# Side-chain swaps in an antibody against FKBP2

The starting design is an antibody Fv with no reliably modelled position on its target, the FKBP-type domain of the bovine peptidyl-prolyl cis-trans isomerase FKBP2. All structures and outcomes here come from computation, not from experiment.

Starting design: VH: QVQLVQSGAEVKKPGSSVKVSCKASGGTFTRYLISWVRQAPGQGLEYLGEVDPGNGKINYNKKFKGRVTITADKSTSTAYMELSSLRSEDTAVYYCAREPLGYVLVDGHQMYWGQGTMVTVSS VL: DVVMTQSPLSLPVTLGQPASISCRSSQSHVDSDGDNDLNWFQQRPGQSPRRLIYKAPNRVSGVPDRFSGSGSGTDFTLKISRVEAEDVGVYYCMQDFQKPYTFGQGTKLEIK

Target: GDVLHMHYTGKLEDGTEFDSSLPQNQPFVFSLGTGQVIKGWDQGLLGMCEGEKRKLVIPSELGYGERGAPPKIPGGATLVFEVELLKIE

In silico complex, binder last:
Amino acid sequence: GDVLHMHYTGKLEDGTEFDSSLPQNQPFVFSLGTGQVIKGWDQGLLGMCEGEKRKLVIPSELGYGERGAPPKIPGGATLVFEVELLKIE
Amino acid sequence: QVQLVQSGAEVKKPGSSVKVSCKASGGTFTRYLISWVRQAPGQGLEYLGEVDPGNGKINYNKKFKGRVTITADKSTSTAYMELSSLRSEDTAVYYCAREPLGYVLVDGHQMYWGQGTMVTVSS
Amino acid sequence: DVVMTQSPLSLPVTLGQPASISCRSSQSHVDSDGDNDLNWFQQRPGQSPRRLIYKAPNRVSGVPDRFSGSGSGTDFTLKISRVEAEDVGVYYCMQDFQKPYTFGQGTKLEIK
Repeated sequence: GDVLHMHYTGKLEDGTEFDSSLPQNQPFVFSLGTGQVIKGWDQGLLGMCEGEKRKLVIPSELGYGERGAPPKIPGGATLVFEVELLKIE
Repeated sequence: QVQLVQSGAEVKKPGSSVKVSCKASGGTFTRYLISWVRQAPGQGLEYLGEVDPGNGKINYNKKFKGRVTITADKSTSTAYMELSSLRSEDTAVYYCAREPLGYVLVDGHQMYWGQGTMVTVSS
Repeated sequence: DVVMTQSPLSLPVTLGQPASISCRSSQSHVDSDGDNDLNWFQQRPGQSPRRLIYKAPNRVSGVPDRFSGSGSGTDFTLKISRVEAEDVGVYYCMQDFQKPYTFGQGTKLEIK
């Protein structure tokens, strides 16, 4: 339920980047554990502290499943996120 | 939930301008692409353009070259579309629509639409 | 601009019967992953449009499974396996492969 301010970079297992908050220098803001984000984020970010950096390796069942999220995320893809928690509100 | 609320109906004379607002609530404003689509009475849908509020990148349908201005205000979570040099054939319902940018939000590929704004151009 | 051509433009259907709407594109939509950049929208009377199908044939979450998309390249079909009263409205295909994005003319589905 806490509101988190995050920077992140998302890549496929082969290192191909599909998303990042860094080029815009605009933190991503959301409520943790409320289903706003993919399950891998809701589960993987539990217990983070302000200033913490974390690497999330998200299997497809906690990401976008067998359907993926075209065009950049194929079905069955494992997602690798590097995240930094900037602020908890 | 994600909602888009547009400004009210407008009646305009040919040659004037109209500016339609689209206030977004729910979700993070900068994580959604905002598009503008219009629909003339009894006709189909026509794309006008889009803005990425995070980086300010805007794309316009070249058909409206120089007449459409699309902007976004992050501080008020509001997008705007201004159409200038109005003609009678610009009479239409104007919609804003929002879809997720990036690959973190669970509502991927959902497209959220405003209620539409009727703009009538008549002399 | 990519021209999207729908047929039929008017589609009267008996409740409970199938419906099929065709959409042809003047250009192929297949991206590097083999996915089609083709969408289907529904607009019920008096309402804003909603997306049914994205990157055909993928169904948007929450859309009933009686709606299905098929096709590739330049020829696409939206099917409704059993038409229900709430399916009345106008259906549009839309390409989002090349800007400006373009819609078909629409197909008005009615219960006869």

HC and LC mark the antibody's heavy and light chains, each numbered sequentially. Every variant is made from, and compared with, the best design so far, called the reference.

## HC Thr30Gln + Tyr103His + Val106Leu

Problem: What do these swaps in CDR-H1 and CDR-H3 do?

Solution: Predicted affinity is slightly lower. Neither design settles convincingly on the target, so contacts cannot explain the difference.

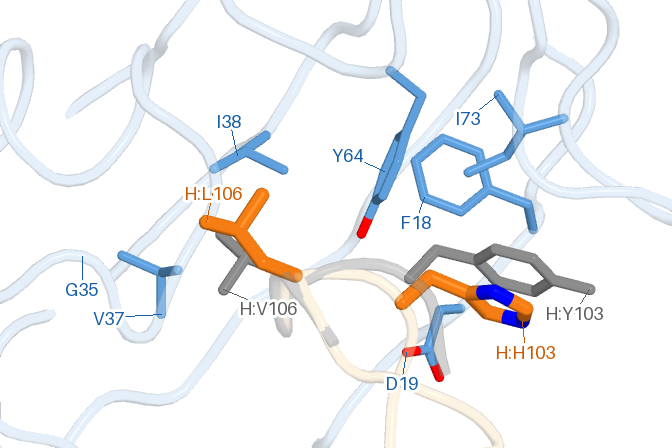
HC Tyr103His + Val106Leu with target Phe18, Val37 and Tyr64; old side chains are gray, new ones orange and target residues blue. These views use one predicted model apiece and draw its polar contacts as dashes; the description keeps to bonds found in a majority of the models.

## HC Arg31Tyr + Tyr103Trp

Problem: How does extra aromatic bulk in these two loops fare?

Solution: It gives lower predicted affinity. The placement stays uncertain, and the lost charge cannot be separated from the added rings.

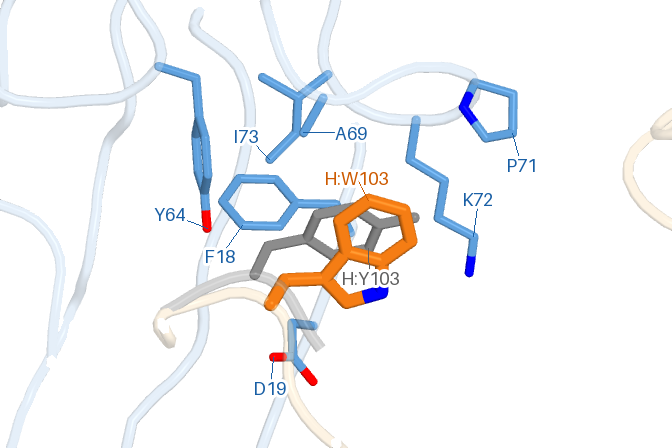
HC Tyr103Trp with target Phe18, Tyr64 and Ile73.

## HC Tyr103Ile

Problem: What if a branched aliphatic side chain replaces this CDR-H3 ring?

Solution: Predicted affinity is lower. The single swap shows a preference for tyrosine, though no dependable structure says why.

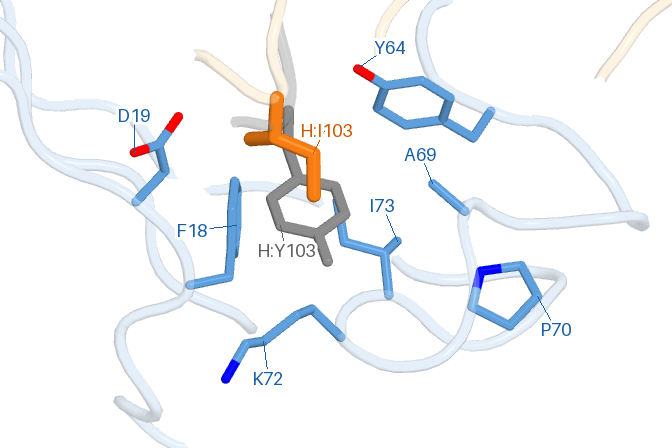
HC Tyr103Ile with target Phe18, Asp19 and Ile73.

## HC Arg31His + HC Tyr103Phe + LC Asp33Tyr

Problem: What follows when two charged residues become rings and HC Tyr103 loses its hydroxyl?

Solution: The result is lower predicted affinity, again without a trustworthy binding mode to interpret. The starting design remains the reference.

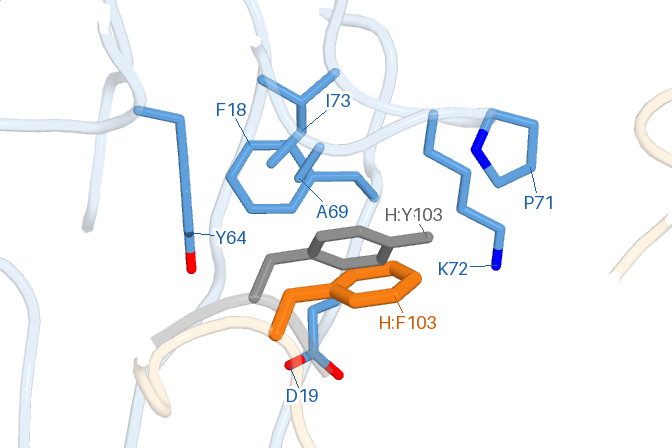
HC Tyr103Phe with target Phe18, Ala69 and Lys72.

## HC Val106Pro + LC Asn58Phe

Problem: What comes of proline in CDR-H3 and phenylalanine in CDR-L2?

Solution: Predicted affinity is far higher, and this variant becomes the reference. The complex is now well defined: HC Pro106 rests against target Gln36 and Val37, and LC Phe58 against target Pro70 and Pro71. Proline may stiffen the loop in a suitable shape, while aromatic faces pair well with proline rings. This variant alone cannot divide the credit.

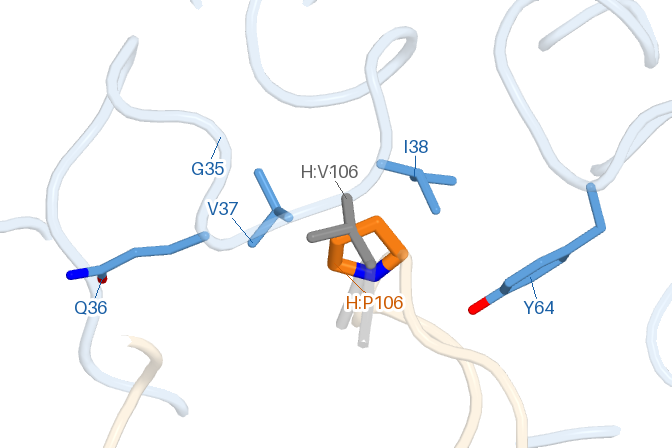
HC Val106Pro with target Gln36, Val37 and Ile38.

## HC Gly54Ser + Tyr103Asp

Problem: How does the reference respond to serine in CDR-H2 and an acid in CDR-H3?

Solution: Its predicted affinity becomes far lower, and the defined binding mode disappears. HC Gly54 only grazes target Gln26, whereas HC Tyr103 nestles among target Phe18, Asp19, Ala69, Lys72 and Ile73. Aspartate would remove that packing and bring negative charge near target Asp19, making it the likelier culprit.

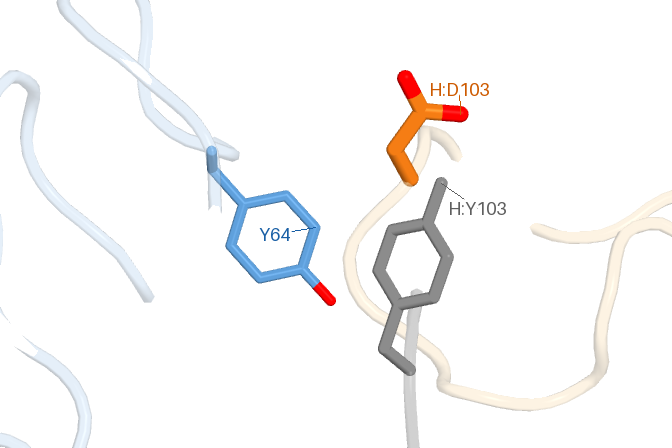
HC Tyr103Asp with target Tyr64, the old binder superposed on the new pose.

## HC Asp52Gln + Asn55Thr + Pro106Phe

Problem: What happens when two polar CDR-H2 swaps accompany a larger ring in CDR-H3?

Solution: Predicted affinity is far lower. HC Gln52 loses a faint touch on target Gln26, and HC Thr55 lacks the asparagine's hydrogen bond to target Gln24. HC Phe106 still meets target Gln36 and Val37, even adding a backbone hydrogen bond to the former. The lost CDR-H2 bond or the loss of proline's rigidity may outweigh that addition.

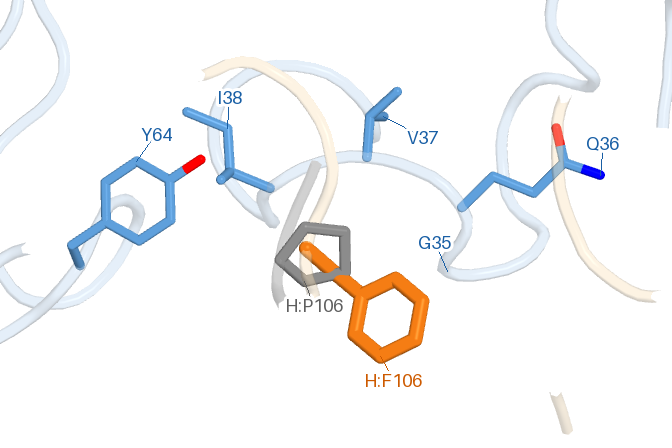
HC Pro106Phe with target Gln36, Val37 and Tyr64.

## HC Arg31Met + His109Ile

Problem: What is the effect of making both positions nonpolar?

Solution: The pair has far lower predicted affinity. HC Met31 keeps contact with target Phe28 and reaches target Phe30 and Gln36, but cannot reproduce arginine's hydrogen bond to target Tyr8. HC Ile109 only brushes target Ala69, where histidine sits snugly. Either loss could matter.

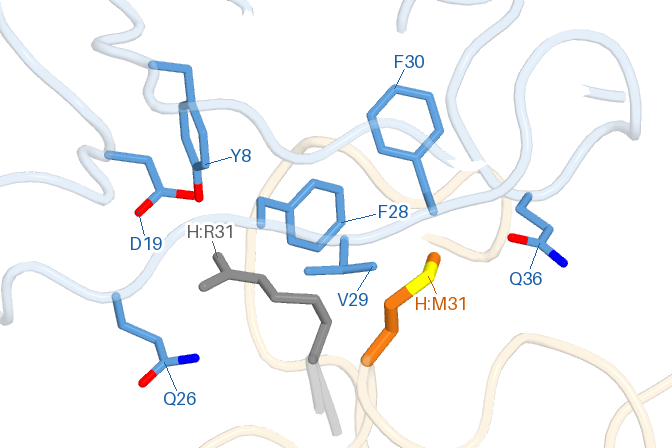
HC Arg31Met with target Tyr8, Phe28 and Phe30.

## HC Arg31Asn

Problem: How does a short, neutral amide compare with arginine?

Solution: Predicted affinity is lower. HC Asn31 still leans on target Phe28, but hydrogen-bonds to the backbone of target Val29 instead of to target Tyr8. Nearby HC Thr28 also shifts its contacts, leaving target Phe28 and Phe30. Asparagine is probably too short to serve target Tyr8.

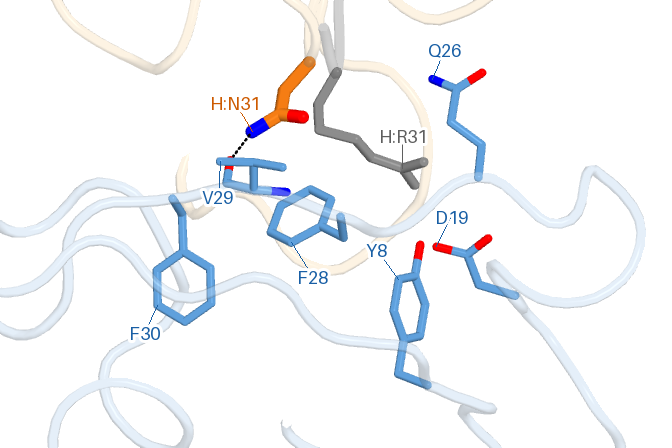
HC Arg31Asn with target Tyr8, Phe28 and Val29.

## HC Tyr103Val + HC Leu105Phe + LC Tyr54Ile

Problem: What if two tyrosines turn aliphatic while a leucine turns aromatic?

Solution: Predicted affinity ends up far lower. HC Val103 retains the backbone hydrogen bonds to target Asp19 and Tyr64 but no longer reaches target Ala69 or Lys72. In the framework, LC Ile54 loses tyrosine's packing and hydrogen bond with target Pro70. HC Phe105 keeps leucine's contacts, so the missing tyrosines are the more plausible cause.

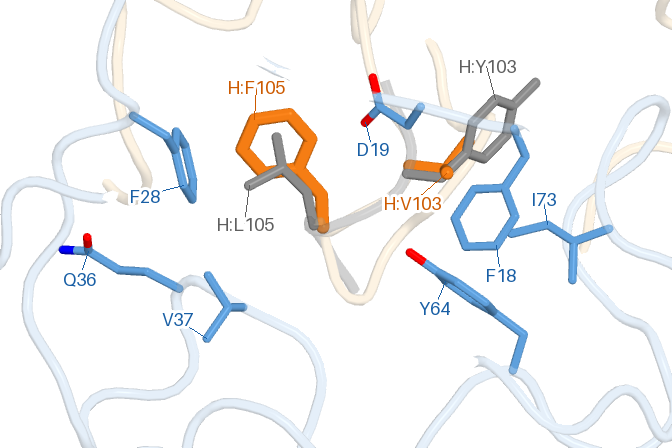
HC Tyr103Val + Leu105Phe with target Phe18, Phe28 and Tyr64.

## LC Asp33Glu + Phe58Tyr

Problem: What do a longer acid and an added hydroxyl do?

Solution: Predicted affinity is about the same, and the reference stays. LC Glu33 gives up only a marginal contact with target Lys72. LC Tyr58 covers target Pro70 and Pro71 as phenylalanine does, suggesting that the ring is what counts.

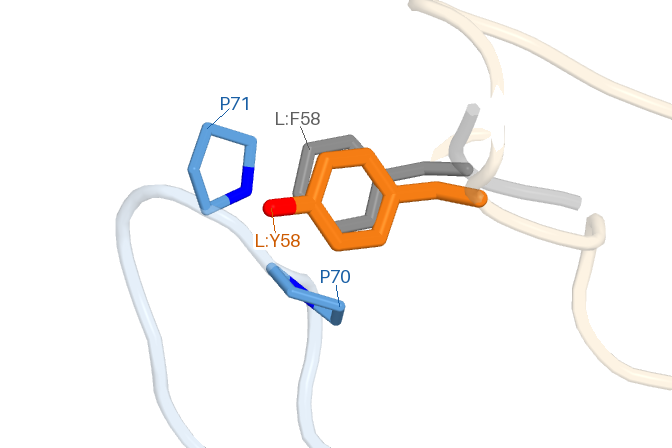
LC Phe58Tyr with target Pro70 and Pro71.

## HC Arg31Asn + LC Phe58Asn

Problem: How does asparagine at both positions fare?

Solution: Predicted affinity is far lower. HC Asn31 again exchanges target Tyr8 for the backbone of target Val29, while LC Asn58 touches target Pro70 but loses target Pro71. The drop exceeds that of HC Arg31Asn alone, which supports a role for the aromatic ring across both prolines.

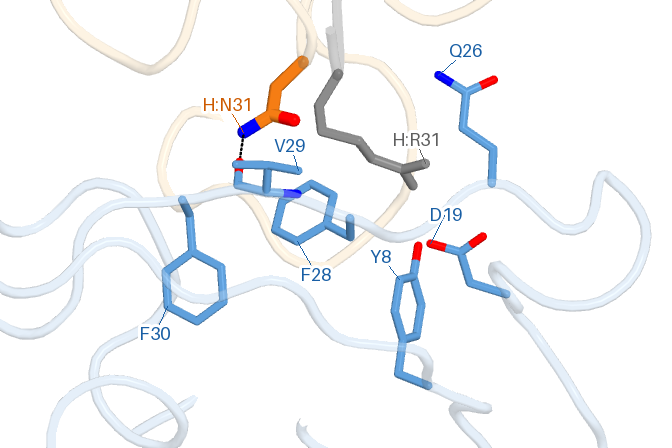
HC Arg31Asn with target Tyr8, Val29 and Phe30.

## HC Leu105Ile + HC His109Glu + LC Asp35Glu

Problem: What results from a leucine isomer and two glutamates?

Solution: Together they give far lower predicted affinity. HC Glu109 trades packing against target Ala69 for a salt bridge with target Arg67, and LC Glu35 gains fuller contact with target Pro71. However, HC Ile105 loses target Phe28, and LC Tyr54 stops packing against target Pro70. The salt bridge may not repay the lost packing and the cost of stripping water from a charge.

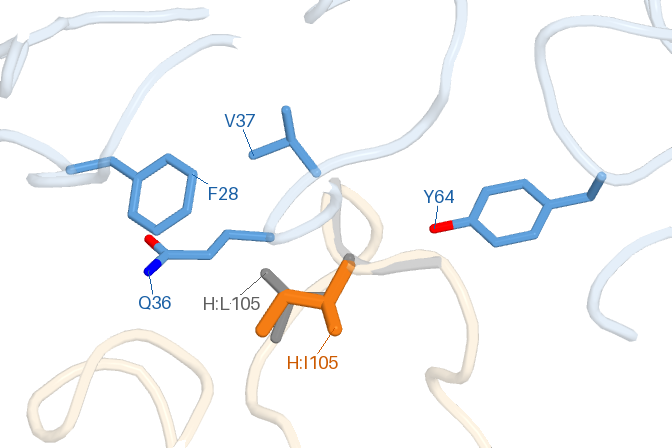
HC Leu105Ile with target Phe28, Val37 and Tyr64.

## HC Gly102Ser

Problem: What does a small hydroxyl side chain do in place of this CDR-H3 glycine?

Solution: Predicted affinity is higher, and the swap joins the reference. Glycine scarcely meets target Asp19, whereas serine hydrogen-bonds to both target Asp19 and Tyr8. HC Tyr103 gains packing against target Tyr64, and HC Arg31 releases target Tyr8. Serine seems to satisfy this polar patch better than arginine does alone.

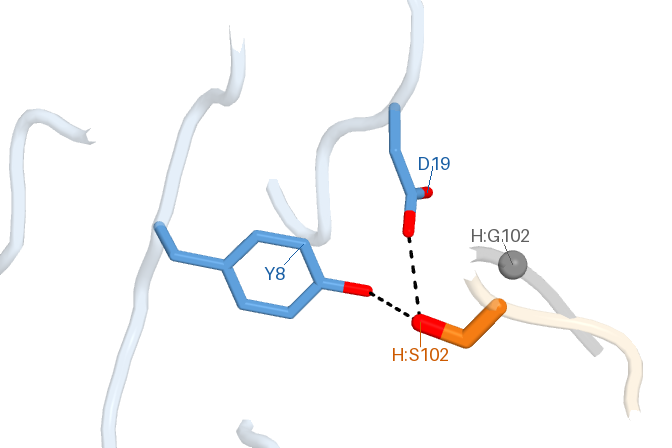
HC Gly102Ser with target Tyr8 and Asp19.

## HC Leu105Ile

Problem: What happens when only this side chain's branch point moves?

Solution: Predicted affinity is essentially unchanged, so the reference keeps leucine. Both isomers lie against target Phe28 and make a backbone hydrogen bond to target Tyr64. Contacts gained and lost elsewhere appear to balance.

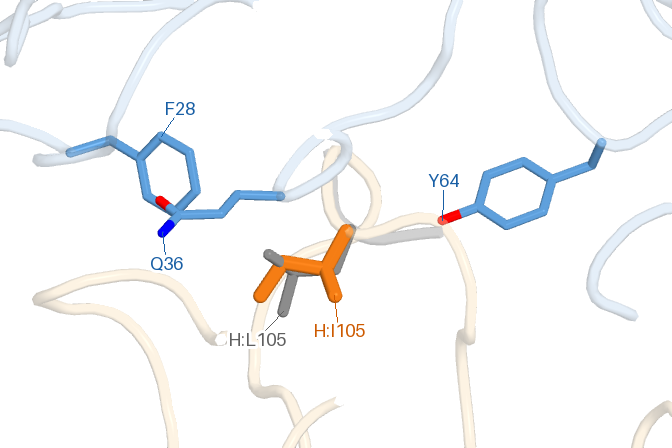
HC Leu105Ile with target Phe28, Gln36 and Tyr64.

## HC Arg31Asn + Leu105Ile + Gly108Val

Problem: How do two earlier swaps fare alongside valine in place of a CDR-H3 glycine?

Solution: Predicted affinity is higher, and all three are carried forward. HC Val108 presses against target Tyr64, which glycine only skims, while HC Ile105 preserves leucine's contacts. HC Asn31 keeps target Phe28 and moves a hydrogen bond from the backbone of target Gln26 to that of target Val29. Arginine may be dispensable now that HC Ser102 serves target Tyr8. Valine is a plausible source of the gain, but it is never tested alone.

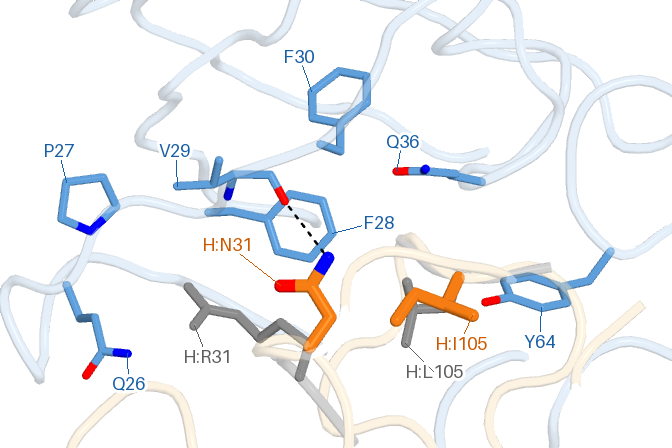
HC Leu105Ile + Arg31Asn with target Phe28, Val29 and Tyr64.

## What this target wants

The last variant is the best overall, with far higher predicted affinity than the start. It carries HC Arg31Asn + Gly102Ser + Leu105Ile + Val106Pro + Gly108Val and LC Asn58Phe.

Final design: VH: QVQLVQSGAEVKKPGSSVKVSCKASGGTFTNYLISWVRQAPGQGLEYLGEVDPGNGKINYNKKFKGRVTITADKSTSTAYMELSSLRSEDTAVYYCAREPLSYVIPDVHQMYWGQGTMVTVSS VL: DVVMTQSPLSLPVTLGQPASISCRSSQSHVDSDGDNDLNWFQQRPGQSPRRLIYKAPFRVSGVPDRFSGSGSGTDFTLKISRVEAEDVGVYYCMQDFQKPYTFGQGTKLEIK

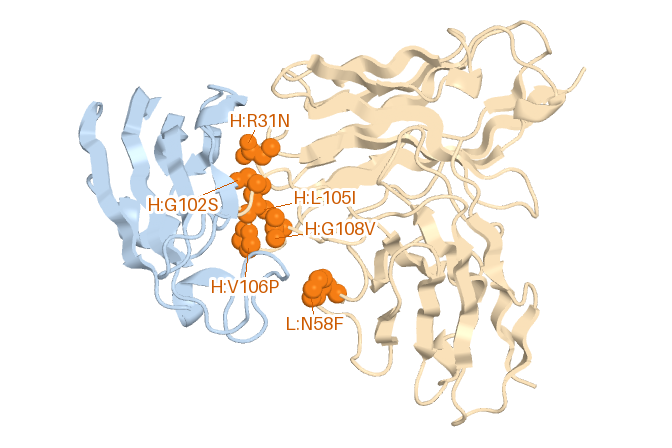
The final complex, with the target pale blue, the binder pale orange and side chains that differ from the start as orange spheres.

The predictions favor an interface centered on CDR-H3. Serine at HC 102 supplies a hydroxyl for target Tyr8 and Asp19, and HC Tyr103 spreads across the patch around target Phe18 and Ile73. HC Val104, never swapped, sits among target Tyr8, Phe28, Trp41 and Phe81. Leucine or isoleucine suits HC 105. Proline at HC 106 and valine at HC 108 add compact nonpolar surfaces, though each arrives with other swaps.

Around that core, the models favor phenylalanine or tyrosine at LC 58 over target Pro70 and Pro71, with LC Tyr54 alongside. HC 31 prefers arginine to asparagine while it is the partner of target Tyr8, but accepts asparagine in the final combination.

The predictions argue against replacing HC Tyr103, removing the aromatic rings beside the target's prolines, or exchanging HC His109 for isoleucine or glutamate, although much of that evidence comes from combined swaps. A new hydrogen bond or salt bridge does not ensure higher predicted affinity when existing contacts are lost.